Target, a She9 / Mdm33 family protein from Ruminococcus sp.: MDYEYYYNNAKNRYYDACSEINSKENRISELRNEKKRLINDINGYSAEITKYTAALDALEKAVKTRDDVVRSCDKSQSSIEEANVNFSGMVASSNVTAKNLSDVYKTDTRNKINGVYEQLNLKKSSLNTKIAELKRQKSDSETALSLRESEIRNANSDIGYWESVKHNSSIDMEYYKKKMEEDT
Starting binder, a nanobody numbered sequentially along its chain: QVQLVESGGGLVQAGGSLRLSCAASGRTISSISMAWFRQAPGKEREFVAAVSRRGKPYYADSVKGRFTISRDNAKNTVFLQMNSLKPEDTAVYYCAAPDNGGPGYAPPGYDYWGQGTQVTVSS

A model of the two together, with the target as the first chain:
């Protein structure tokens, strides 16, 4: 039995295991830094989604308020039209002027309300697009985070293996060292 | 806790082949190393081969190139294929397992031992 051969083999296995452990520990440190960055990104996306969702909710309430204003304008316009009929037989030029003024008021008010509606719809579309992009970015980052967590688990399992190699190599070194001493 | 049972030993002529099996029970071997040792009459138990939990083999110089160790985790079994057998290979062959740990060449690294199977190689 060549005890020196087995002793040197165990010594080499011990140092190889140490090298592997150090390599995996360095990789885990890198992965932990990447996780920290990804968690910060996810939290940022979540905060922005909450902010833009609240803005969208406020915008939808403004649309309902616009509908209420349109109803009120239509009711007021009917009252003006009733008043114009009551004065129709007094002076024709005055009646024509009053009717033209009523028509301009009605058309101008409706045009302003429709302009506001179009601006609200454009903003609603813009907010929905922004929220969808933020959700995609958050989902991509969550997937990347899960991958980093899996890689850390695998690296820790590898460390456990190499620690067992290191342990058994130490047992081999002590055993064959004693055998060499007994032969002298 | 772990029981190891060797089989496949016997009488063979020099240049022949044998395949030893070690069936483990009481524990799954997928997480630990497994090894074969042998002991000839009047000699100390010596390392033959080991296989890590990931399947990496280790051999004594005297058997390298002739013996192949393998594992089948689904069958909870370790094998030793012995080719080109020599009279010097005559021994009782033991299967061994640690309670916890990687492969090793020294008997103290192993906590569980089989009963042994006799291999005799005639000239």
């Amino acid at each position: 039995m060549d005890y020196e051969y087995y002793y040197n083999n165990a010594k080499n296995r011990y140092y190889d295991a140490c090298s592997e452990i150090n390599s995996k520990e360095n990789r885990i440190s890198e992965l932990r830094n990447e996780k920290k960055r990804l968690i910060n990104d996810i939290n940022g996306y979540s905060a922005e989604i909450t902010k833009y969702t609240a803005a969208l909710d406020a915008l939808e309430k403004a649309v309902k308020t616009r509908d209420d204003v349109v109803r009120s304008c239509d009711k007021s316009q009917s009252s003006i039209e009733e008043a114009n009929v009551n004065f129709s037989g007094m002076v024709a030029s005055s009646n024509v002027t009053a009717k033209n003024l009523s028509d301009v008021y009605k058309t101008d008010t409706r045009n302003k309300i429709n302009g506001v509606y179009e601006q609200l719809n454009l903003k609603k579309s813009s907010l929905n697009t922004k929220i969808a992009e933020l959700k995609r970015q958050k989902s991509d980052s969550e997937t990347a985070l899960s991958l980093r967590e899996s890689e850390i688990r695998n690296a820790n399992s590898d460390i456990g293996y190499w620690e067992s190699v290191k342990h058994n190599s130490s047992i081999d070194m002590e055993y064959y060292k004693k055998k060499m001493e007994e032969d002298t | 806790q772990v029981q190891l049972v060797e089989s496949g030993g016997g009488l063979v002529q020099a240049g022949g082949s044998l395949r030893l099996s070690c069936a483990a029970s009481g524990r799954t071997i997928s997480s630990i190393s497994m090894a074969w040792f042998r002991q000839a009459p009047g000699k100390e138990r010596e390392f033959v081969a080991a296989v890590s939990r990931r399947g990496k083999p280790y051999y004594a110089d005297s058997v390298k190139g002739r013996f192949t160790i393998s594992r089948d985790n689904a069958k909870n079994t370790v094998f030793l294929q012995m080719n080109s057998l020599k009279p010097e290979d005559t021994a009782v062959y033991y299967c061994a397992a640690p309670d916890n740990g990687g492969p090793g060449y020294a008997p103290p690294g192993y906590d569980y031992w089989g009963q042994g199977t006799q291999v005799t190689v005639s000239s």

Every structure and every binding outcome below is computed, by scoring modelled interfaces, and none has been measured.

## Position 106, tryptophan

How does the swap A106W, in the binder's CDR3 loop, change affinity for the target?

It probably lowers it, and by a large margin compared with the parent sequence, meaning the best design so far (here, the starting nanobody). In the parent, Ala106 packs against the target's Asp172 and Tyr175, and its backbone hydrogen-bonds to Asp172. The model finds no dependable placement for Trp106, so its new contacts cannot be read. A likely reason is size: the large indole may not fit where a methyl group sat. The parent sequence stays as it was.

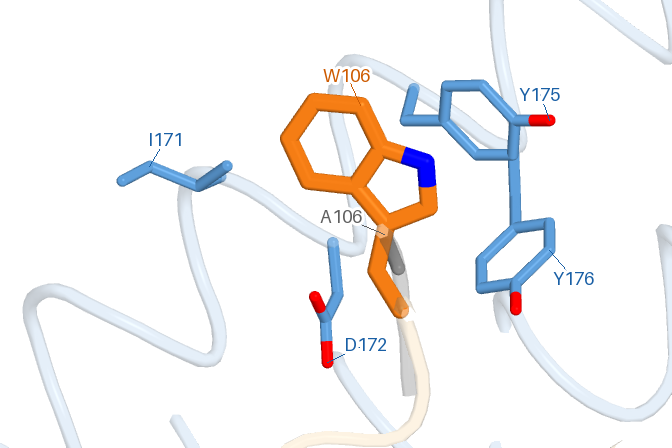
A106W in close-up, with the old side chain in gray, the new one in orange and the target's Ile171, Asp172, Tyr175 and Tyr176 in blue. Each close-up shows one of several predicted models, with close polar atoms joined by dashes; the text follows the consensus of the predictions, so the two can differ.

## Position 106, arginine

Briefly: A106R and predicted binding?

The swap impairs it, again strongly. The parent sequence still has Ala106 lying against the target's Asp172 and Tyr175, with a backbone hydrogen bond to Asp172. On paper, arginine's positive charge might suit the acidic Asp172, but the model gives no trustworthy position for the new side chain, so no such pairing can be claimed. Arginine is also far bulkier than alanine, which may outweigh any benefit from charge. The parent sequence is kept.

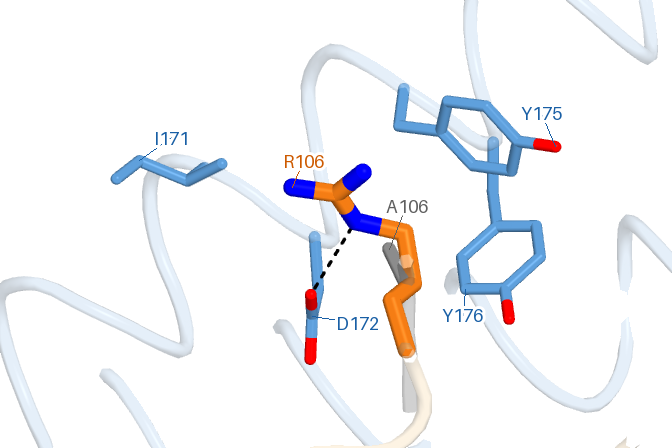
A106R in close-up, with the target's Ile171, Asp172, Tyr175 and Tyr176.

## Positions 52 and 54 together

Is the variant carrying S52T and R54M, both in CDR2, going to bind the target worse?

No, it is predicted to bind about equally. In the parent sequence, Ser52 packs on the target's Tyr161 and Arg54 forms a salt bridge with its Asp158. Thr52 makes only slight contact with Tyr161, and Met54, which has no charge, has no lasting contact at all. Binder residue Asp61 also stops packing on the target's Tyr5. Such losses would ordinarily point to a poorer prediction, so the contacts do not explain the level result. The pair is not carried forward.

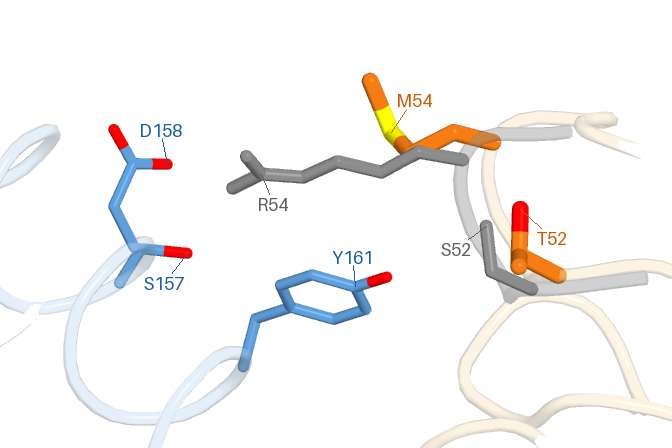
S52T and R54M in close-up, with the target's Ser157, Asp158 and Tyr161.

## Positions 53 and 108 together

Does the variant with R53F in CDR2 and P108F in CDR3 enhance binding of the binder to the target?

No, it is predicted to reduce binding, and severely. In the parent sequence, the side chain of Arg53 hydrogen-bonds to the backbone of the target's Ser157 and packs on Tyr161, while Pro108 packs on Tyr175. Neither phenylalanine is placed reliably. Phenylalanine cannot make arginine's hydrogen bond, which may contribute, but the two swaps arrive together and the damage cannot be divided between them. The parent sequence remains.

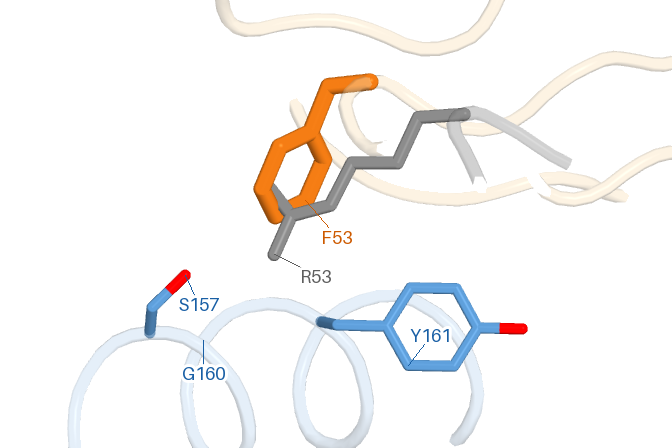
R53F in close-up, with the target's Ser157, Gly160 and Tyr161.

## Positions 103 and 106 together

What is the expected binding outcome of P103R plus A106Y, both in CDR3?

Probably much diminished binding. In the parent sequence, Pro103 lies lightly against the target's Arg13, Val165 and Asn168, and Ala106 holds its place beside Asp172 and Tyr175. The model settles on no clear position for either new side chain. Both are much larger than what they replace, and Arg103 would bring positive charge near the target's own Arg13, so crowding or repulsion could be at work. Which swap matters more is left open. The parent sequence is unchanged.

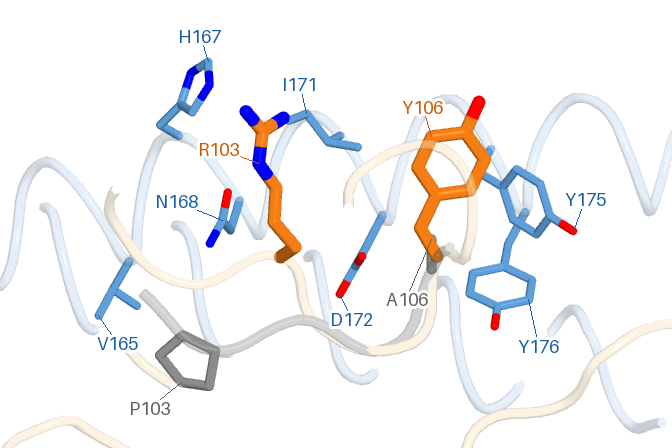
P103R and A106Y, laid onto the earlier design's pose, with the target's Val165, His167, Asn168, Ile171, Asp172, Tyr175 and Tyr176.

## Positions 32 and 105 together

Gain, loss or no change in predicted binding from I32Y in CDR1 plus Y105F in CDR3?

Gain, and a large one. Tyr105 of the parent sequence packs on the target's Tyr6, Asn9, Arg13 and Tyr176, with backbone hydrogen bonds to Asp172 and Tyr176. Phe105 keeps all of these. Position 32 has no lasting target contact before or after, and Gly102 loses one backbone hydrogen bond, to Ser164. The listed contacts therefore do not account for the gain. Losing a polar hydroxyl among aromatic neighbours might help, but neither swap is tested alone. Both are carried forward, so the parent sequence now has Tyr32 and Phe105.

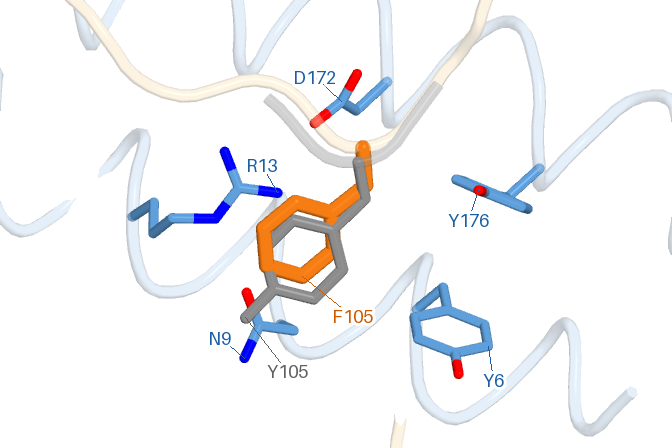
Y105F in close-up, with the target's Tyr6, Asn9, Arg13, Asp172 and Tyr176.

## Positions 52 and 109 together

How does S52T in CDR2 with G109E in CDR3 change affinity for the target?

It probably lowers it, by a large margin. In the new parent sequence, Ser52 only grazes the target's Tyr161 and Gly109 only grazes Ile171. Neither replacement is placed with any certainty. Glutamate puts a bulky negative charge close to nonpolar Ile171, a plausible source of trouble. S52T was tolerated earlier alongside R54M, which also points towards G109E, though that was in a different parent and G109E is not isolated here. Neither swap is kept.

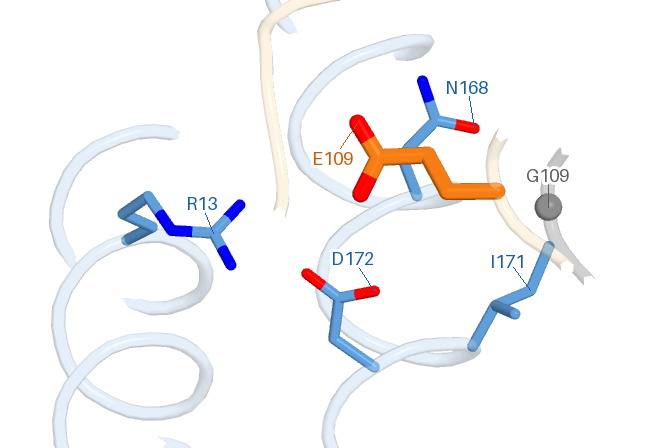
G109E in close-up, with the target's Arg13, Asn168, Ile171 and Asp172.

## Positions 54 and 105 together

Briefly: R54G with F105Y, and predicted binding?

The pair impairs it strongly. Arg54 in the parent sequence has a salt bridge to the target's Asp158 and packs on Tyr161; Gly54, with no side chain, has no steady contact. Tyr105 gains a hydrogen bond to the target's Asn9 but no longer packs on Arg13. Pro103 also gains a backbone hydrogen bond to Arg13. The lost charge pairing is one likely cost, and the restored tyrosine may be another, but the pair cannot be separated. The parent sequence keeps Arg54 and Phe105.

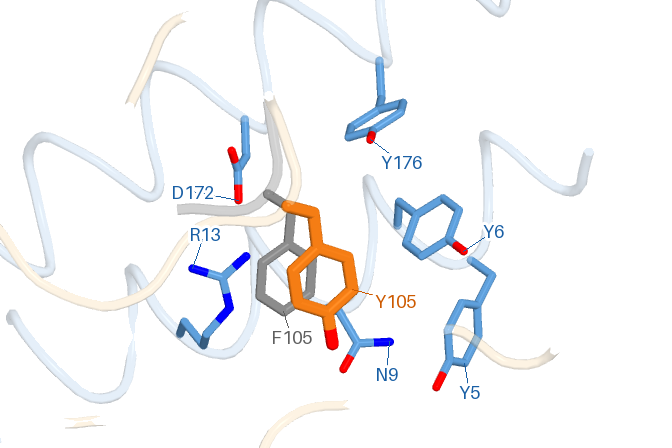
F105Y in close-up, with the target's Tyr5, Tyr6, Asn9, Arg13, Asp172 and Tyr176.

## Position 104, proline

Is the G104P variant, changed in CDR3, going to bind the target worse?

Yes, much worse, according to the prediction. Gly104 in the parent sequence only skims the target's Asn168 and Asp172. Pro104 packs properly on Asn168, and Gly102 gains a backbone hydrogen bond to Ser164. Yet Arg54 stops packing on Tyr161, and Phe105 stops packing on Tyr6. Proline is far more rigid than glycine, so the swap may disturb the loop and cost more than its local contact returns. Gly104 stays.

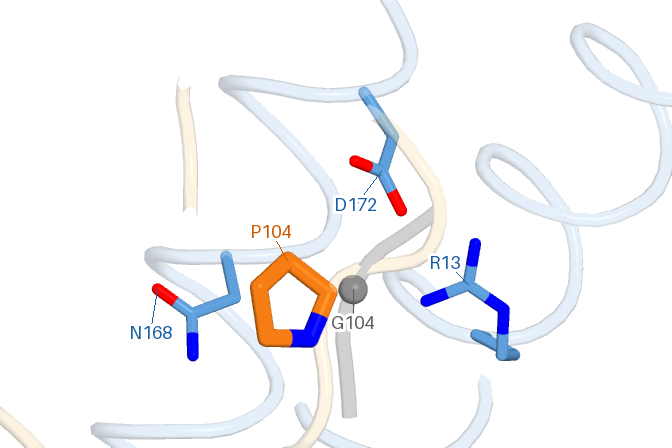
G104P in close-up, with the target's Arg13, Asn168 and Asp172.

## Positions 52 and 55 together

Does the variant with S52G and G55Y, both in CDR2, enhance binding of the binder to the target?

No, it is predicted to reduce binding. In the parent sequence, Ser52 lightly touches the target's Tyr161 and Gly55 has no lasting contact. Gly52 loses that touch, while Tyr55 packs on Trp162 and Val165, and Pro103 gains a backbone hydrogen bond to Arg13. More contact thus comes with a poorer outcome. Removing the serine side chain may hurt, but this pair alone cannot show it. The parent sequence stands.

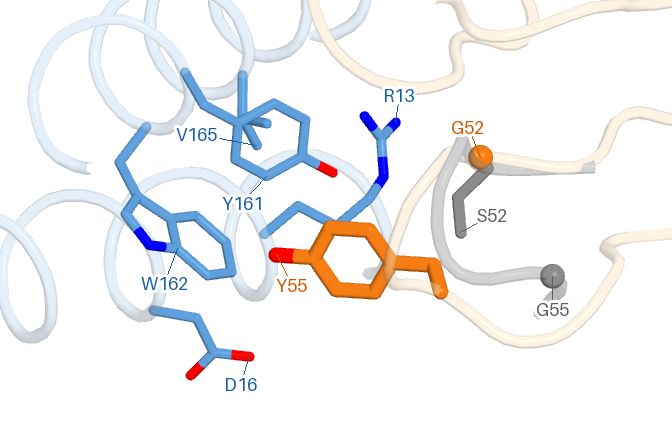
S52G and G55Y, with the old binder laid onto the new pose and the target's Arg13, Asp16, Tyr161, Trp162 and Val165.

## Position 103, alanine

What is the expected binding outcome of P103A, in CDR3?

Probably unchanged binding. Pro103 in the parent sequence sits lightly against the target's Arg13, Tyr161, Val165 and Asn168. Ala103 keeps only the faint contacts with Arg13 and Asn168. The contacts given up were weak, and alanine is also small and nonpolar, which may be why little changes. With no predicted advantage, the swap is not carried forward.

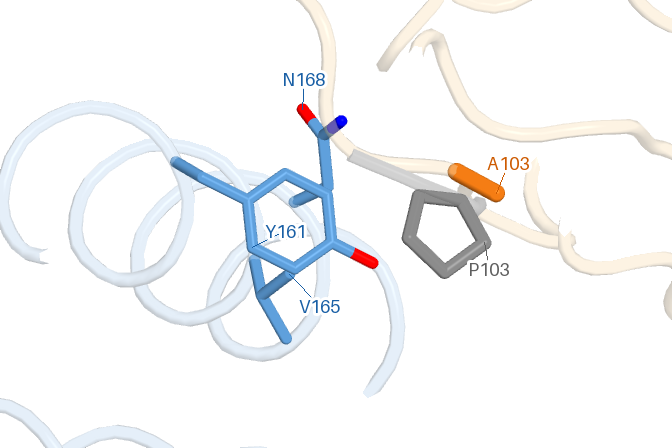
P103A in close-up, with the target's Tyr161, Val165 and Asn168.

## Positions 54 and 103 together

Gain, loss or no change in predicted binding from R54L in CDR2 plus P103S in CDR3?

Loss, a plain one. Arg54 of the parent sequence pairs with the target's Asp158 and packs on Tyr161, whereas Leu54 has no steady contact. Ser103 gains a backbone hydrogen bond to Arg13, but Phe105 no longer packs on that same residue. Leucine has no charge to offer Asp158, which probably matters, although P103S could share the blame. Arg54 and Pro103 are retained.

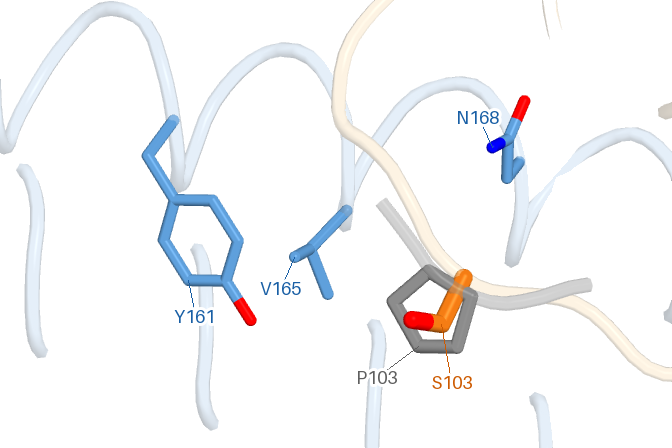
P103S in close-up, with the target's Tyr161, Val165 and Asn168.

## Position 55, tyrosine alone

How does G55Y, in CDR2, change affinity for the target?

It probably leaves it about the same. Gly55 has no steady contact in the parent sequence, and this time Tyr55 has none either, so there is little reason to expect a shift. The result also informs the earlier S52G and G55Y pair: since G55Y alone is roughly neutral, the loss there more likely traces to S52G, or to the two acting together. The parent sequence keeps Gly55.

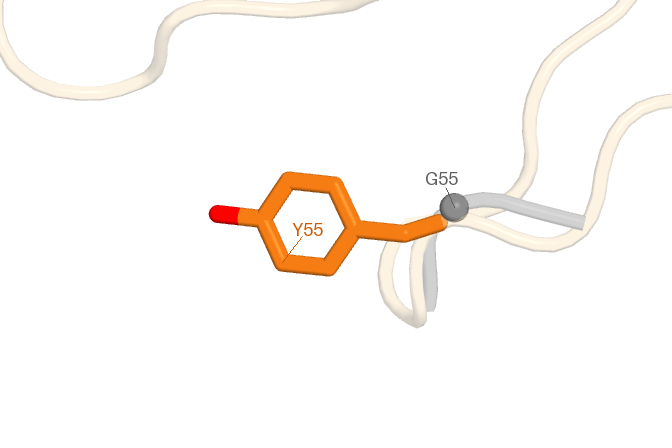
G55Y in close-up, with no target residue near enough to be drawn.

## Positions 52 and 106 together

Briefly: S52I in CDR2 with A106S in CDR3, and predicted binding?

The pair impairs it. Ile52 touches the target's Tyr161 as faintly as Ser52 does in the parent sequence. Ser106 keeps alanine's contacts with Asp172 and Tyr175, including the backbone hydrogen bond to Asp172, and adds a side-chain hydrogen bond to Asp172 and packing on Tyr176. The contacts do not explain the loss. Isoleucine lacks serine's hydroxyl, a possible factor, but nothing here isolates it. Both swaps are dropped.

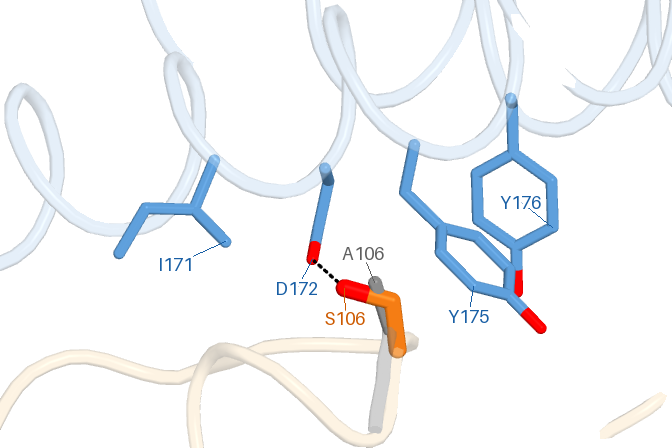
A106S in close-up, with the target's Ile171, Asp172, Tyr175 and Tyr176.

## Position 104, leucine

Is the G104L variant, changed in CDR3, going to bind the target worse?

No, better, by the model's reckoning. Gly104 in the parent sequence barely reaches the target's Asn168 and Asp172. Leu104 packs on Asn168 and Ile171, and Gly102 gains a backbone hydrogen bond to Ser164. A nonpolar side chain meeting nonpolar Ile171 is a sensible reason for the gain. Proline at this position also packed on Asn168, but it did not reach Ile171 and other contacts were lost. G104L is carried forward into the parent sequence.

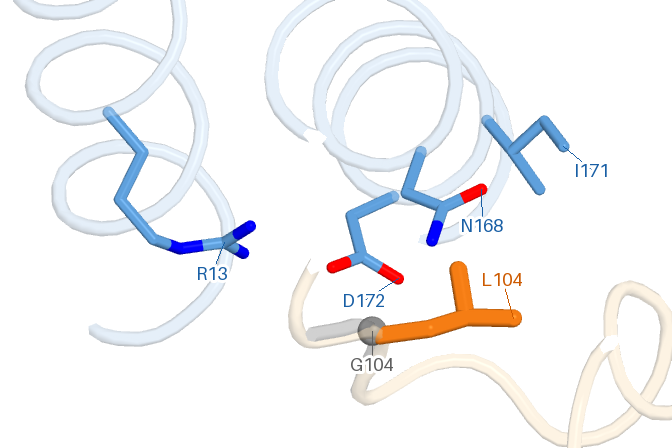
G104L in close-up, with the target's Arg13, Asn168, Ile171 and Asp172.

## Position 107, alanine

Does the P107A variant, changed in CDR3, enhance binding of the binder to the target?

No, it is predicted to reduce binding greatly. Pro107 in the parent sequence packs on the target's Tyr175; Ala107 has no lasting contact. Elsewhere, Ser52 loses a hydrogen bond to Tyr161, and Phe105 stops packing on Tyr176. Alanine offers less nonpolar surface than proline to an aromatic ring, which fits the lost contact. Pro107 stays in the parent sequence.

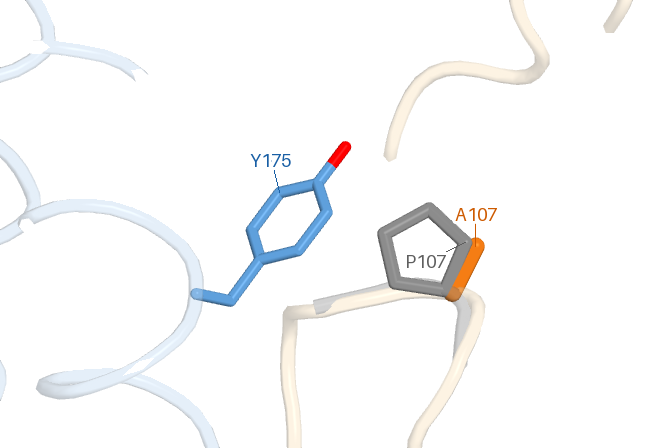
P107A in close-up, with the target's Tyr175.

## Position 101, arginine

What is the expected binding outcome of G101R, in CDR3?

Probably greatly diminished binding. Gly101 in the parent sequence skims the target's Tyr161 and Ser164. Arg101 does little more, adding a faint touch on Asn168. Meanwhile Ser52 loses its hydrogen bond to Tyr161, and Arg54 loses both its salt bridge with Asp158 and its packing on Tyr161. A long, charged side chain in place of glycine may push neighbouring CDR2 contacts away. The swap is not kept.

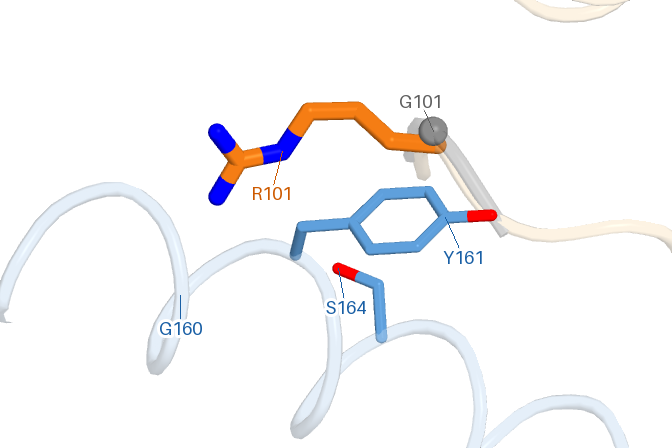
G101R in close-up, with the target's Gly160, Tyr161 and Ser164.

## The design that remains

The overall best is the starting nanobody with I32Y, G104L and Y105F. It is predicted to bind far better than the start, through an interface modelled with moderate confidence.

Final binder sequence: QVQLVESGGGLVQAGGSLRLSCAASGRTISSYSMAWFRQAPGKEREFVAAVSRRGKPYYADSVKGRFTISRDNAKNTVFLQMNSLKPEDTAVYYCAAPDNGGPLFAPPGYDYWGQGTQVTVSS

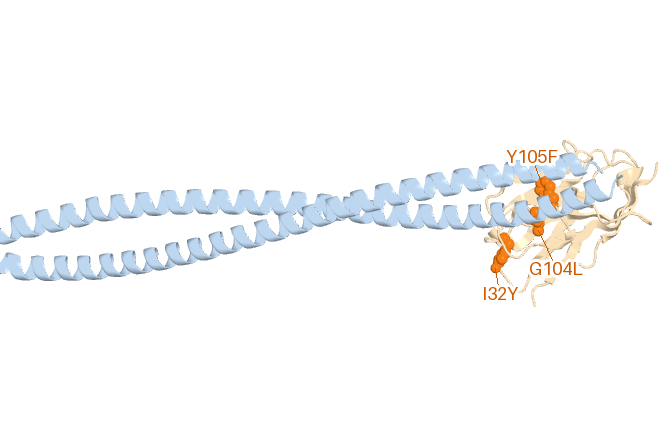
The whole final complex, with the target in pale blue, the binder in pale orange and the side chains that differ from the start as orange spheres.

## What this target wants from a binder

The predictions favor a CDR3 that lays compact, mostly nonpolar residues along the target's helices. Position 104 does best with leucine, against Asn168 and Ile171; proline there fares badly. Position 105 wants an aromatic side chain near Tyr6, Arg13 and Tyr176. Phenylalanine looks preferable to tyrosine, though it was never compared alone. Position 106 should stay small beside Asp172 and Tyr175: tryptophan and arginine both fail in the model, and serine's effect is clouded by its partner swap. Pro107 appears important against Tyr175, while Pro108 touches the same residue but was tested only in a pair. Position 103 accepts proline or alanine, and glycine is the safer choice at 101 and probably at 109.

In CDR2, Arg54 suits the acidic Asp158. Two pairs that remove it are predicted to lose binding, yet an earlier pair with methionine held level, so its value is likely rather than settled. Ser52 can hydrogen-bond to Tyr161, and serine seems a sensible default, though its replacements were always tested with other swaps. Arg53 also lies against Tyr161, with its own contribution unresolved. Position 55 tolerates tyrosine without benefit.

What to avoid is bulk or charge where the loop sits close to the target, and any assumption that an extra contact means stronger predicted binding.